# A nanobody against a death-on-curing family toxin

The surface this nanobody covers is mostly helical, mixing exposed hydrophobic side chains with charged and polar ones, with a short strand and loops at its edges. It belongs to a bacterial death-on-curing family toxin from a type II toxin-antitoxin system.

Target sequence: MTYTYLTVEQVLEIHSDQIKQTGGSPGIIAMGALESALARPRLGYYHSLIEEATAFLESLATNHPFLDGNKRVAFLATDLFLRLNGFSINCDADEANRFIRNILEDRQDRFDRVRNWLKAHVVPTPS

Starting nanobody: QVQLQESGGGLVQPGGSLRLSCAASGSISPLHEMGWYRQTPGNQRELVATIIFLTNKKYADSLKGRFTISRENAENTVYLQMNSLKPEDTAIYYCKYFRRRFFRKSDEYWGQGTQVTVSS

Here is the predicted structure of the unmutated complex.
Amino acid sequence: MTYTYLTVEQVLEIHSDQIKQTGGSPGIIAMGALESALARPRLGYYHSLIEEATAFLESLATNHPFLDGNKRVAFLATDLFLRLNGFSINCDADEANRFIRNILEDRQDRFDRVRNWLKAHVVPTPS
Amino acid sequence: QVQLQESGGGLVQPGGSLRLSCAASGSISPLHEMGWYRQTPGNQRELVATIIFLTNKKYADSLKGRFTISRENAENTVYLQMNSLKPEDTAIYYCKYFRRRFFRKSDEYWGQGTQVTVSS
């Protein structure tokens, strides 16, 4: 089963756009951390779009590839990945803020907590 | 911040074709969603088609096969090719530009609309 995936260039464009729109310092701290986050969904350990999106979101949020904007990029890139595959994230700003703080502050069962949150908030894109 | 200019509407006979254009300027990016919506009097705007990048396209189910959305990379222009037009396609067609944000309210921009009229 093959999904449509984002490229490194596309994620860098997401980051650049977010910095331009809302501020912060441009720059990549660790290109390897970004490449690792993009590779993880495709390593063969995951058996659904939700699990692949979980791996992607978790890695982008915690690998810290950028100087600024890691949380924004994690959500936007994951939402875009889902939308390329027929789904999207449905949440408001308060929920997104609470979720990401919870995930970053506590590493216990992080993958499972991200997966459960995505199961609750990912919906099909209307056609 | 984002300005949209639609063009290409007009009067056409049933069975005819039109090509709508939407030129975007300002703070834009190909990763943001663009699309076409239409509205008849007394009704809400309804989705016609959306596009992300050059290739990720979605259509309203009732319009599949007759309408095609496309995007010109160099011009930041999105097109709607409308074929086999029917009188029920008569509407004002609006271009929409959408930038998703998660920690703030998302941004939505609309054009002024272009009238499409299909009649004998």

All structures and outcomes here are computed predictions, not measurements. Numbering runs sequentially along each chain, not by an antibody scheme. Replacements are always in the binder, and each design is compared with the working design, the best one so far.

At the start, the binder's CDR1 meets target Glu13, Ile14 and Asp17, while CDR2 covers target Leu80 and Leu84. CDR3 reaches the helical face around target Phe75 and Leu76, where binder Arg100 forms a salt bridge with target Asp79.

## CDR1 and the CDR3 aromatics

For S29I/L31F/F98H/R99K, the predicted binding verdict is strongly unfavorable. Binder Ser29 had donated a hydrogen bond to target Glu13, which isoleucine's side chain cannot do. The variant has no reliable pose, however, so the cause cannot be traced.

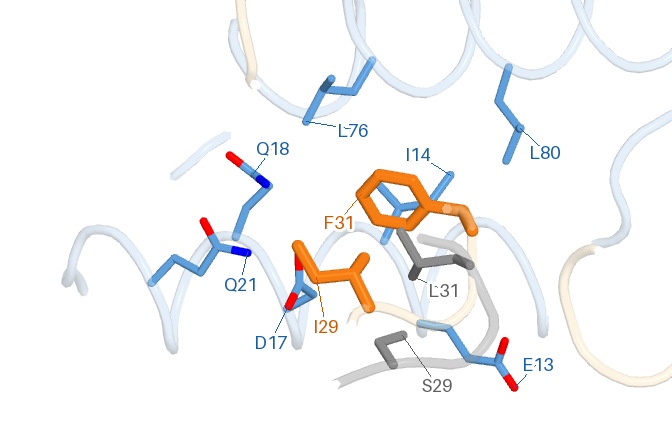
L31F and S29I near target Glu13, Ile14 and Asp17, with old side chains gray, new ones orange and target residues blue. Throughout, dashed lines are the polar contacts of just the one model drawn; only those that persist from model to model count as bonds in the text.

Were the binder to take on F102I/F103W, the expected result would be a loss of binding. Binder Ile102 keeps target Phe75, Leu76 and Asp79 but no longer reaches Ile89 or Cys91. Binder Trp103, despite its larger ring, loses target Lys71, Phe75 and Ile100, suggesting a poorer fit.

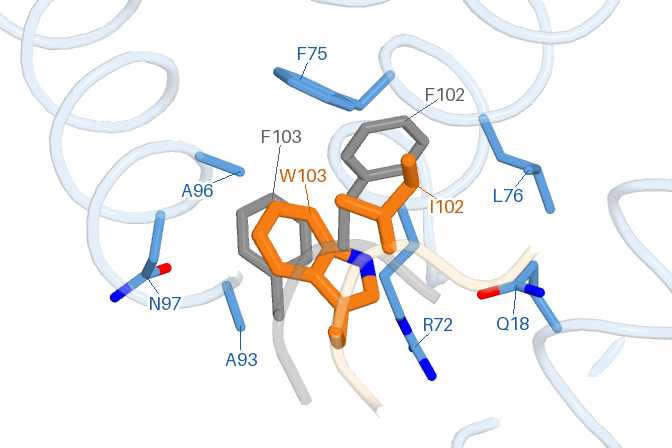
F103W and F102I beside target Arg72, Phe75, Leu76 and Asn97.

The H32N/F102I pair sharply reduces predicted affinity. Binder Asn32 loses the histidine's hydrogen bond to target Asp17, and binder Ile102 retains only target Phe75 and Leu76. Both loops give up contacts, so either may contribute.

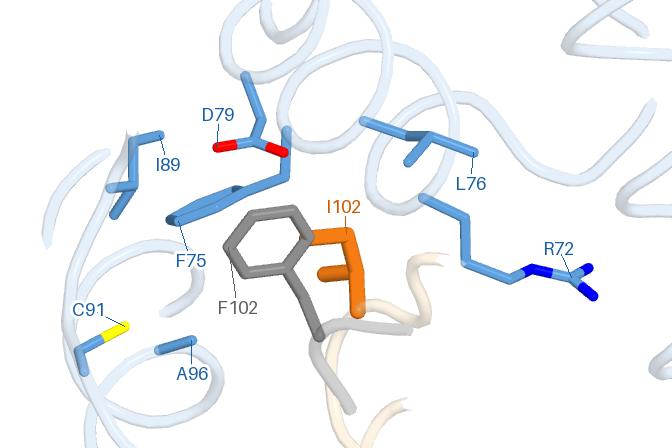
F102I among target Phe75, Leu76, Asp79 and Ile89.

The modelled complex with L31F/R104S is likely tighter, and this becomes the working design. Binder Leu31 lay against target Glu13 and Ile14, whereas the phenylalanine spans Ile14, Asp17 and Leu80, plausibly burying more hydrophobic surface. Binder position 104 only grazes the target before and after, though its contribution cannot be separated.

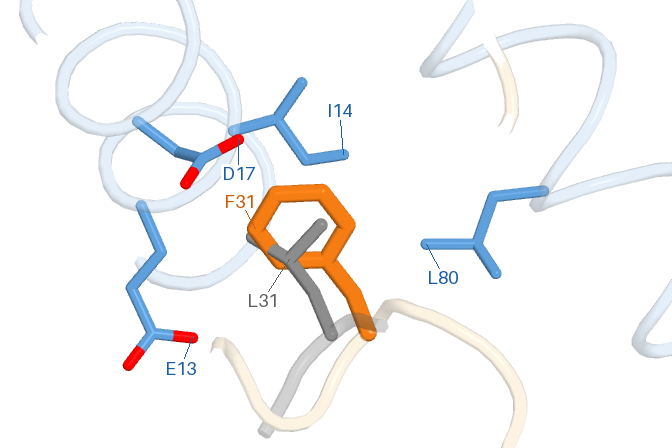
L31F beside target Glu13, Ile14, Asp17 and Leu80.

The R99G/R101K/F103V/S104N variant should bind less tightly than the working design, by prediction. Binder Lys101 gains a salt bridge to target Asp17 and a backbone hydrogen bond to Gln21. But binder Val103 abandons the ring's whole site, from target Lys71 to Ile100, which probably outweighs those gains.

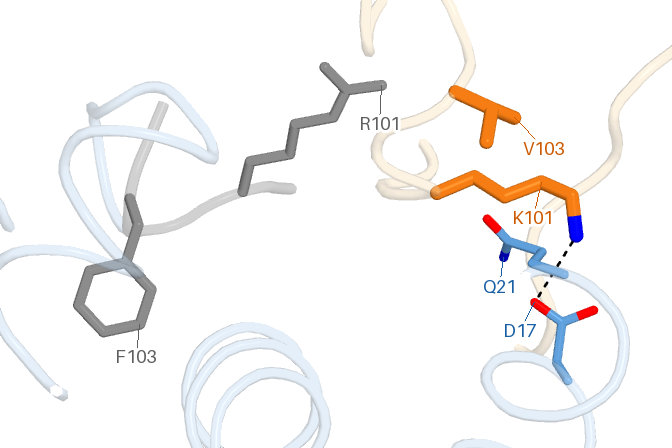
F103V and R101K with target Asp17 and Gln21, the old binder laid onto the new pose.

Put simply, S29P/P30S/F98Y/F102V is predicted to make the binder stick more tightly, and all four replacements carry forward. Binder Tyr98 now rests against target Arg83, which the phenylalanine only brushed. Binder Val102 meets target Arg72, Leu76 and Ile100, while binder Arg100 takes over the contact with target Ile89. The smaller valine may let CDR3 settle differently, offsetting the hydrogen bond that binder Ser29 had been making to target Asp17.

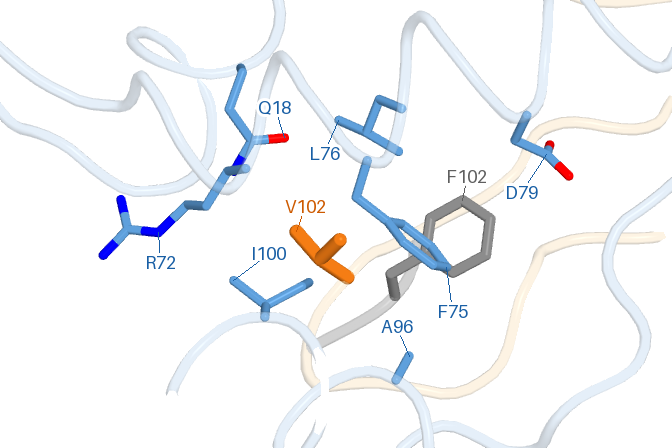
F102V among target Arg72, Phe75, Leu76 and Ile100.

## The Asp17 and Arg83 side of the site

Looking at S30T/F31L/N56A/S104A, the computed binding verdict is very unfavorable. Binder Leu31 keeps only target Ile14, giving up Glu13, Asp17 and Leu80, and binder Ala56 hardly reaches target Leu84. Thinner packing in two loops at once is a plausible cause.

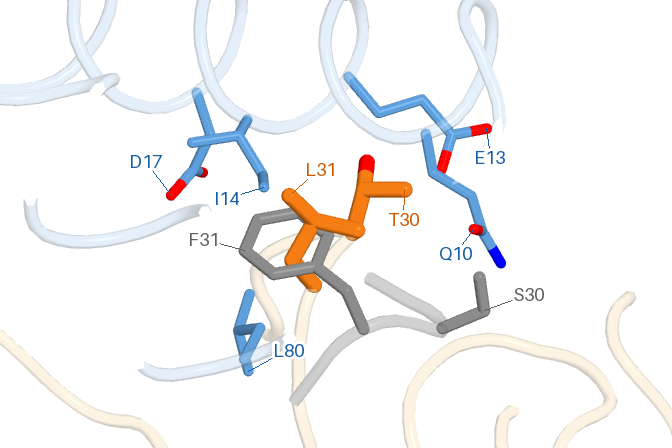
F31L and S30T near target Glu13, Ile14, Asp17 and Leu80.

With H32N/E33T, the expected result is essentially no change in binding, and the working design stays. Binder Thr33 gives up the salt bridge to target Arg83, and binder Asn32 loses a marginal contact with target Asp17. The bridge seems dispensable, perhaps because an exposed ion pair gains little over contact with water, or because binder Ile52 now leans on that arginine.

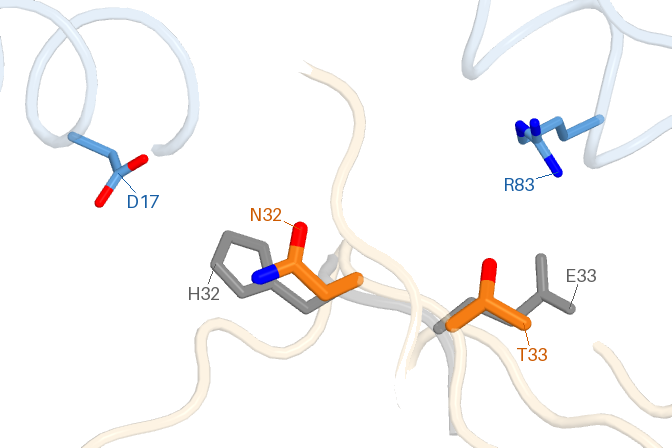
E33T and H32N facing target Asp17 and Arg83.

The H32Y/Y98Q/R100K/R101S combination lowers predicted affinity. Binder Tyr32 and Ser101 add hydrogen bonds around target Asp17 and Gln21, but binder Gln98 leaves target Arg83. Binder Lys100 loses both the salt bridge to target Asp79 and the hydrogen bond to the Ile89 backbone. Keeping the charge appears insufficient without arginine's reach and multiple donors.

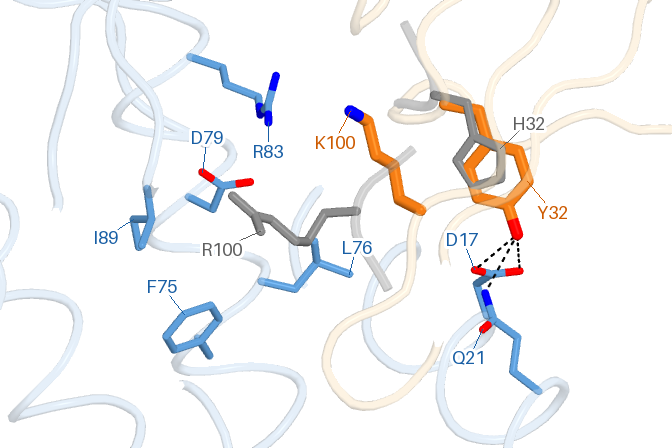
R100K and H32Y with target Asp17, Gln21, Asp79 and Ile89.

## CDR2 and the Leu80 patch

The complex bearing S30D/F53L/Y98L/R101Q is predicted to be far looser. No dependable pose emerges, so only the old contacts offer clues. Binder Phe53 had covered target Leu6, Gln10, Leu80 and Leu84, a broad patch for leucine to fill, and binder Asp30 would put negative charge near target Glu13.

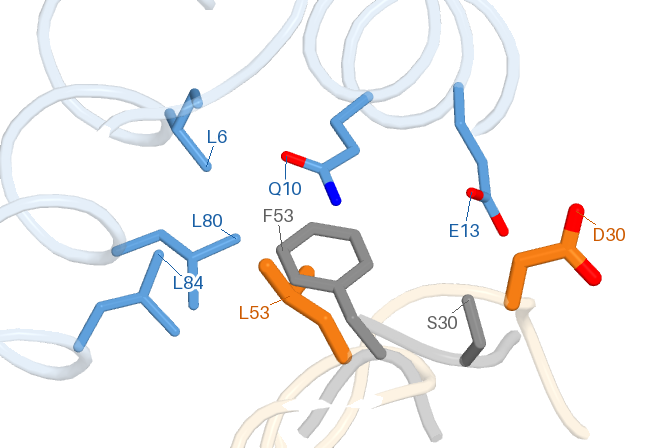
F53L and S30D near target Leu6, Glu13, Leu80 and Leu84, the variant laid onto the earlier design's pose.

The S30Y/E33Y/F53Y/V102M variant is expected to bind much less tightly. Its placement on the target is uncertain. All four side chains grow, and binder Tyr53 brings a hydroxyl to a largely hydrophobic patch, so crowding or a buried polar group could be responsible.

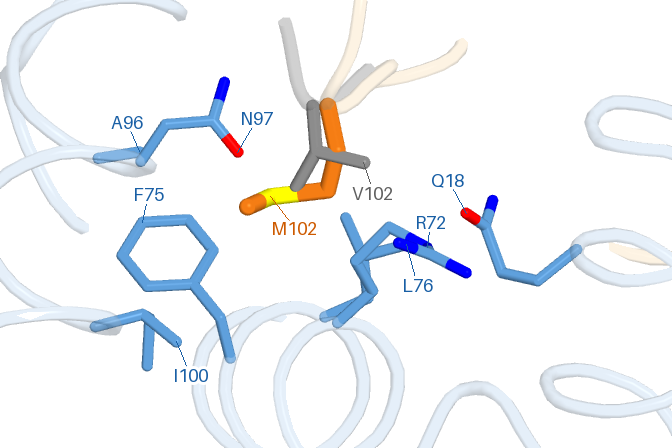
V102M near target Arg72, Phe75, Leu76 and Ile100.

In the model, F31S/E33T/I52L/R101G makes the binder hold the target more tightly, and it becomes the working design. Binder Ser31 gives up most of the ring's contacts and Thr33 drops the salt bridge, while Leu52 still covers target Leu80 and Leu84. Elsewhere, binder Phe53 reaches target Ile14, binder Ser30 hydrogen-bonds to target Glu13, and binder Tyr98 to target Arg83. Less bulk at binder positions 31 and 101 may let these neighbors seat better, though no replacement is isolated.

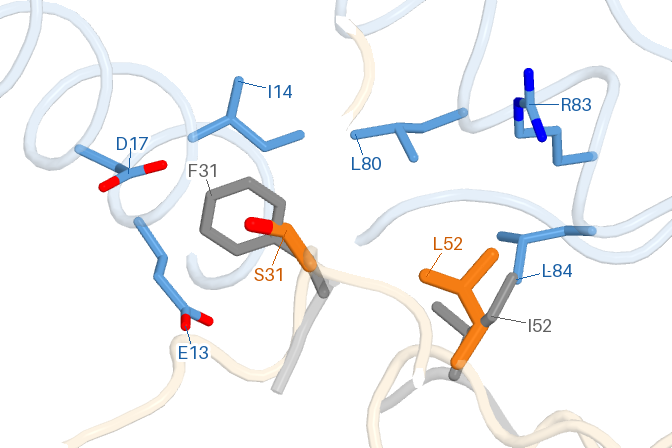
F31S and I52L beside target Ile14, Asp17, Leu80 and Leu84.

## CDR3 and its flanking contacts

For P29L/S31I/Y98F/V102I, the modelled binding verdict is heavily unfavorable. Binder Leu29 and Ile31 add contacts, but binder His32 loses its hydrogen bond to target Asp17. Without the hydroxyl, binder Phe98 lets go of target Arg83, and binder Ile102 trades target Arg72 for Asp79. The added packing seems not to repay the lost polar anchors.

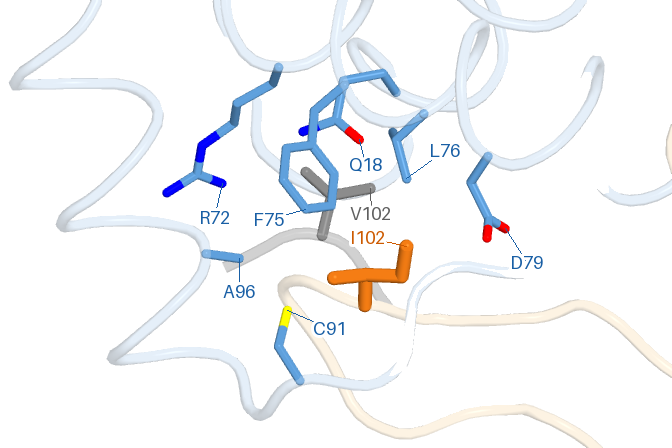
V102I among target Arg72, Phe75, Leu76 and Asp79.

Were the binder to carry L52F/R100Y/F103L/S104P, the predicted result would be a large loss of binding. There is no trustworthy pose to inspect. Tyrosine cannot reproduce binder Arg100's salt bridge to target Asp79, and its hydrogen bonds to the target Ile89 and Cys91 backbone are also at stake, along with the binder's Phe103 ring.

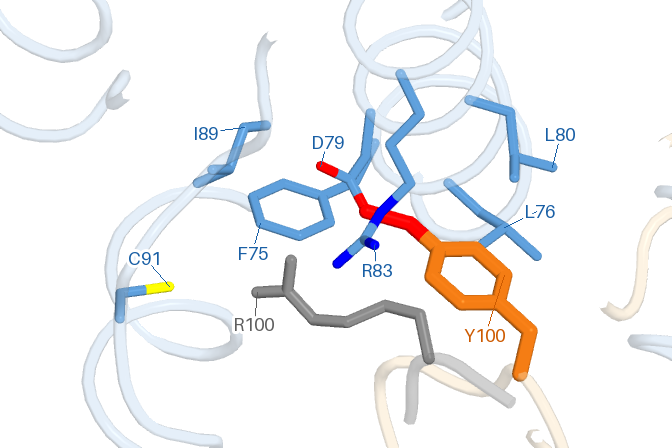
R100Y near target Asp79, Arg83, Ile89 and Cys91.

The S31F/L54K/K57T/S104G set greatly reduces computed affinity. Binder Phe31 regains target Glu13, Ile14, Asp17 and Leu80, but binder Phe53 loses target Ile14 and binder Lys58 loses its hydrogen bond to the target Arg83 backbone. A ring that accompanied an earlier gain may now compete with its neighbors. The other three new residues make no steady contact, so contacts cannot explain their part.

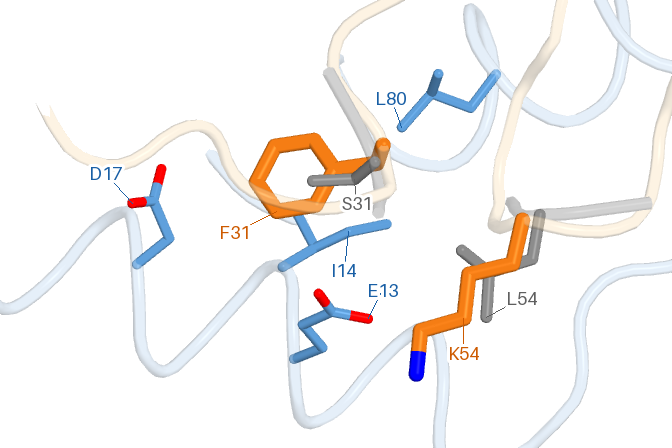
S31F and L54K, shown with target Glu13, Ile14, Asp17 and Leu80.

The predicted complex with S30L/K58S/R100E/F103D is likely much looser. The binder finds no well-defined position. Binder Glu100 would face target Asp79 with like charge, and binder Asp103 would put a carboxylate where a ring lay against target Ala96 and Ile100. Binder positions 30 and 58 also give up their hydrogen-bonding residues.

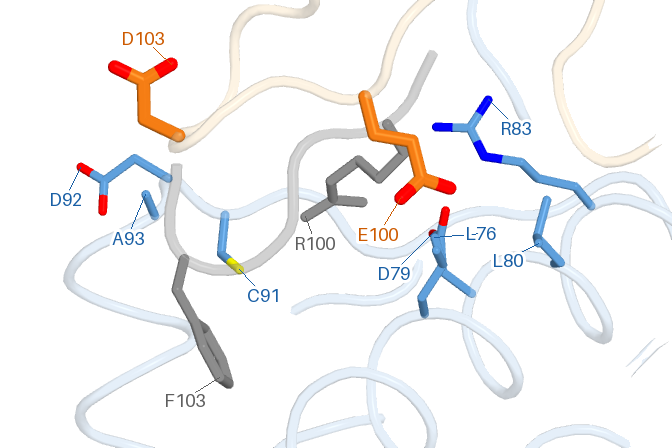
R100E and F103D near target Asp79, Arg83 and Ala93, the variant laid onto the earlier design's pose.

The S31W/N56F/V102Q/F103W variant should, as modelled, bind far less tightly. Both tryptophans make broad contacts, yet binder Gln102 leaves target Phe75 and Leu76 for Thr22, keeping Arg72. Binder Phe56 and Lys58 lack the earlier hydrogen bonds to the target backbone at Leu84 and Arg83. Extra aromatic surface apparently does not compensate.

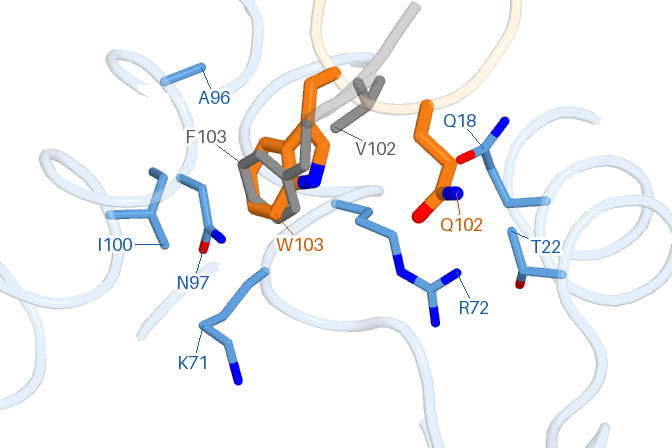
F103W and V102Q among target Thr22, Arg72, Ala96 and Ile100.

In short, K58N/V102E is predicted to make the binder stick much more weakly. Binder Glu102 also leaves target Phe75 and Leu76, and forms no salt bridge despite touching Arg72. Binder Asn58 and Tyr98 both lose hold of target Arg83. The shift shared with glutamine suggests that binder position 102 needs a nonpolar side chain.

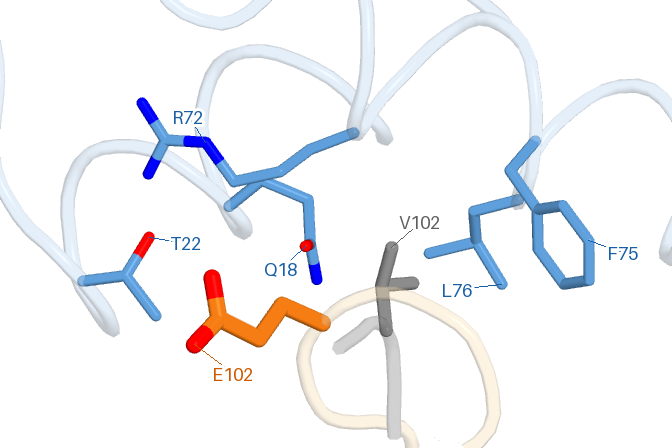
V102E near target Thr22, Arg72, Phe75 and Leu76.

## The interface as a whole

The best design is the one completed by F31S/E33T/I52L/R101G. Relative to the start it carries S29P/P30S/L31S/E33T/I52L/F98Y/R101G/F102V/R104S, with a confidently modelled interface and far better predicted binding.

Final nanobody: QVQLQESGGGLVQPGGSLRLSCAASGSIPSSHTMGWYRQTPGNQRELVATILFLTNKKYADSLKGRFTISRENAENTVYLQMNSLKPEDTAIYYCKYYRRGVFSKSDEYWGQGTQVTVSS

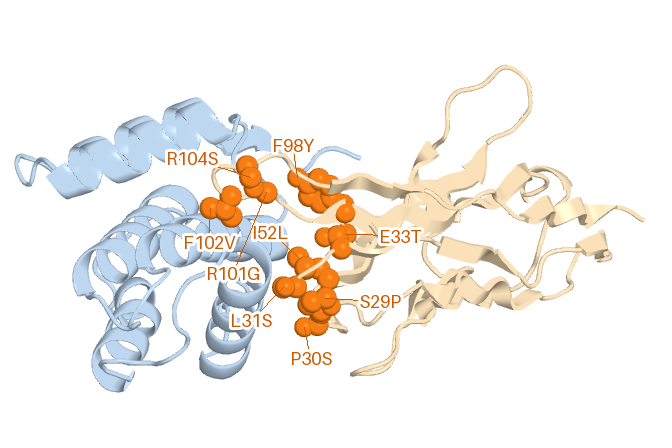
The whole final complex, target pale blue and binder pale orange, with side chains that differ from the start as orange spheres.

Because replacements come in groups, preferences at single positions remain inferences. In CDR3, the predictions favor binder Arg100 for target Asp79 and the Ile89 and Cys91 backbone, and a compact, nonpolar Val102 against target Phe75 and Leu76. They also favor binder Phe103 between target Arg72, Ala96 and Ile100. Every design that replaces Arg100 or Phe103 fares worse.

Target Leu80 and Leu84 suit hydrophobic cover from binder Leu52 and Phe53. Around them, the predictions favor hydrogen bonds: binder Ser30 to target Glu13, His32 to target Asp17, Tyr98 to target Arg83, and Asn56 and Lys58 to the target backbone. The salt bridge from binder position 33 appears optional, and position 31 does best small in the final setting.

They disfavor acidic residues at binder positions 100, 102 and 103, a polar side chain at 102, and added bulk that gains contacts at the expense of those hydrogen bonds.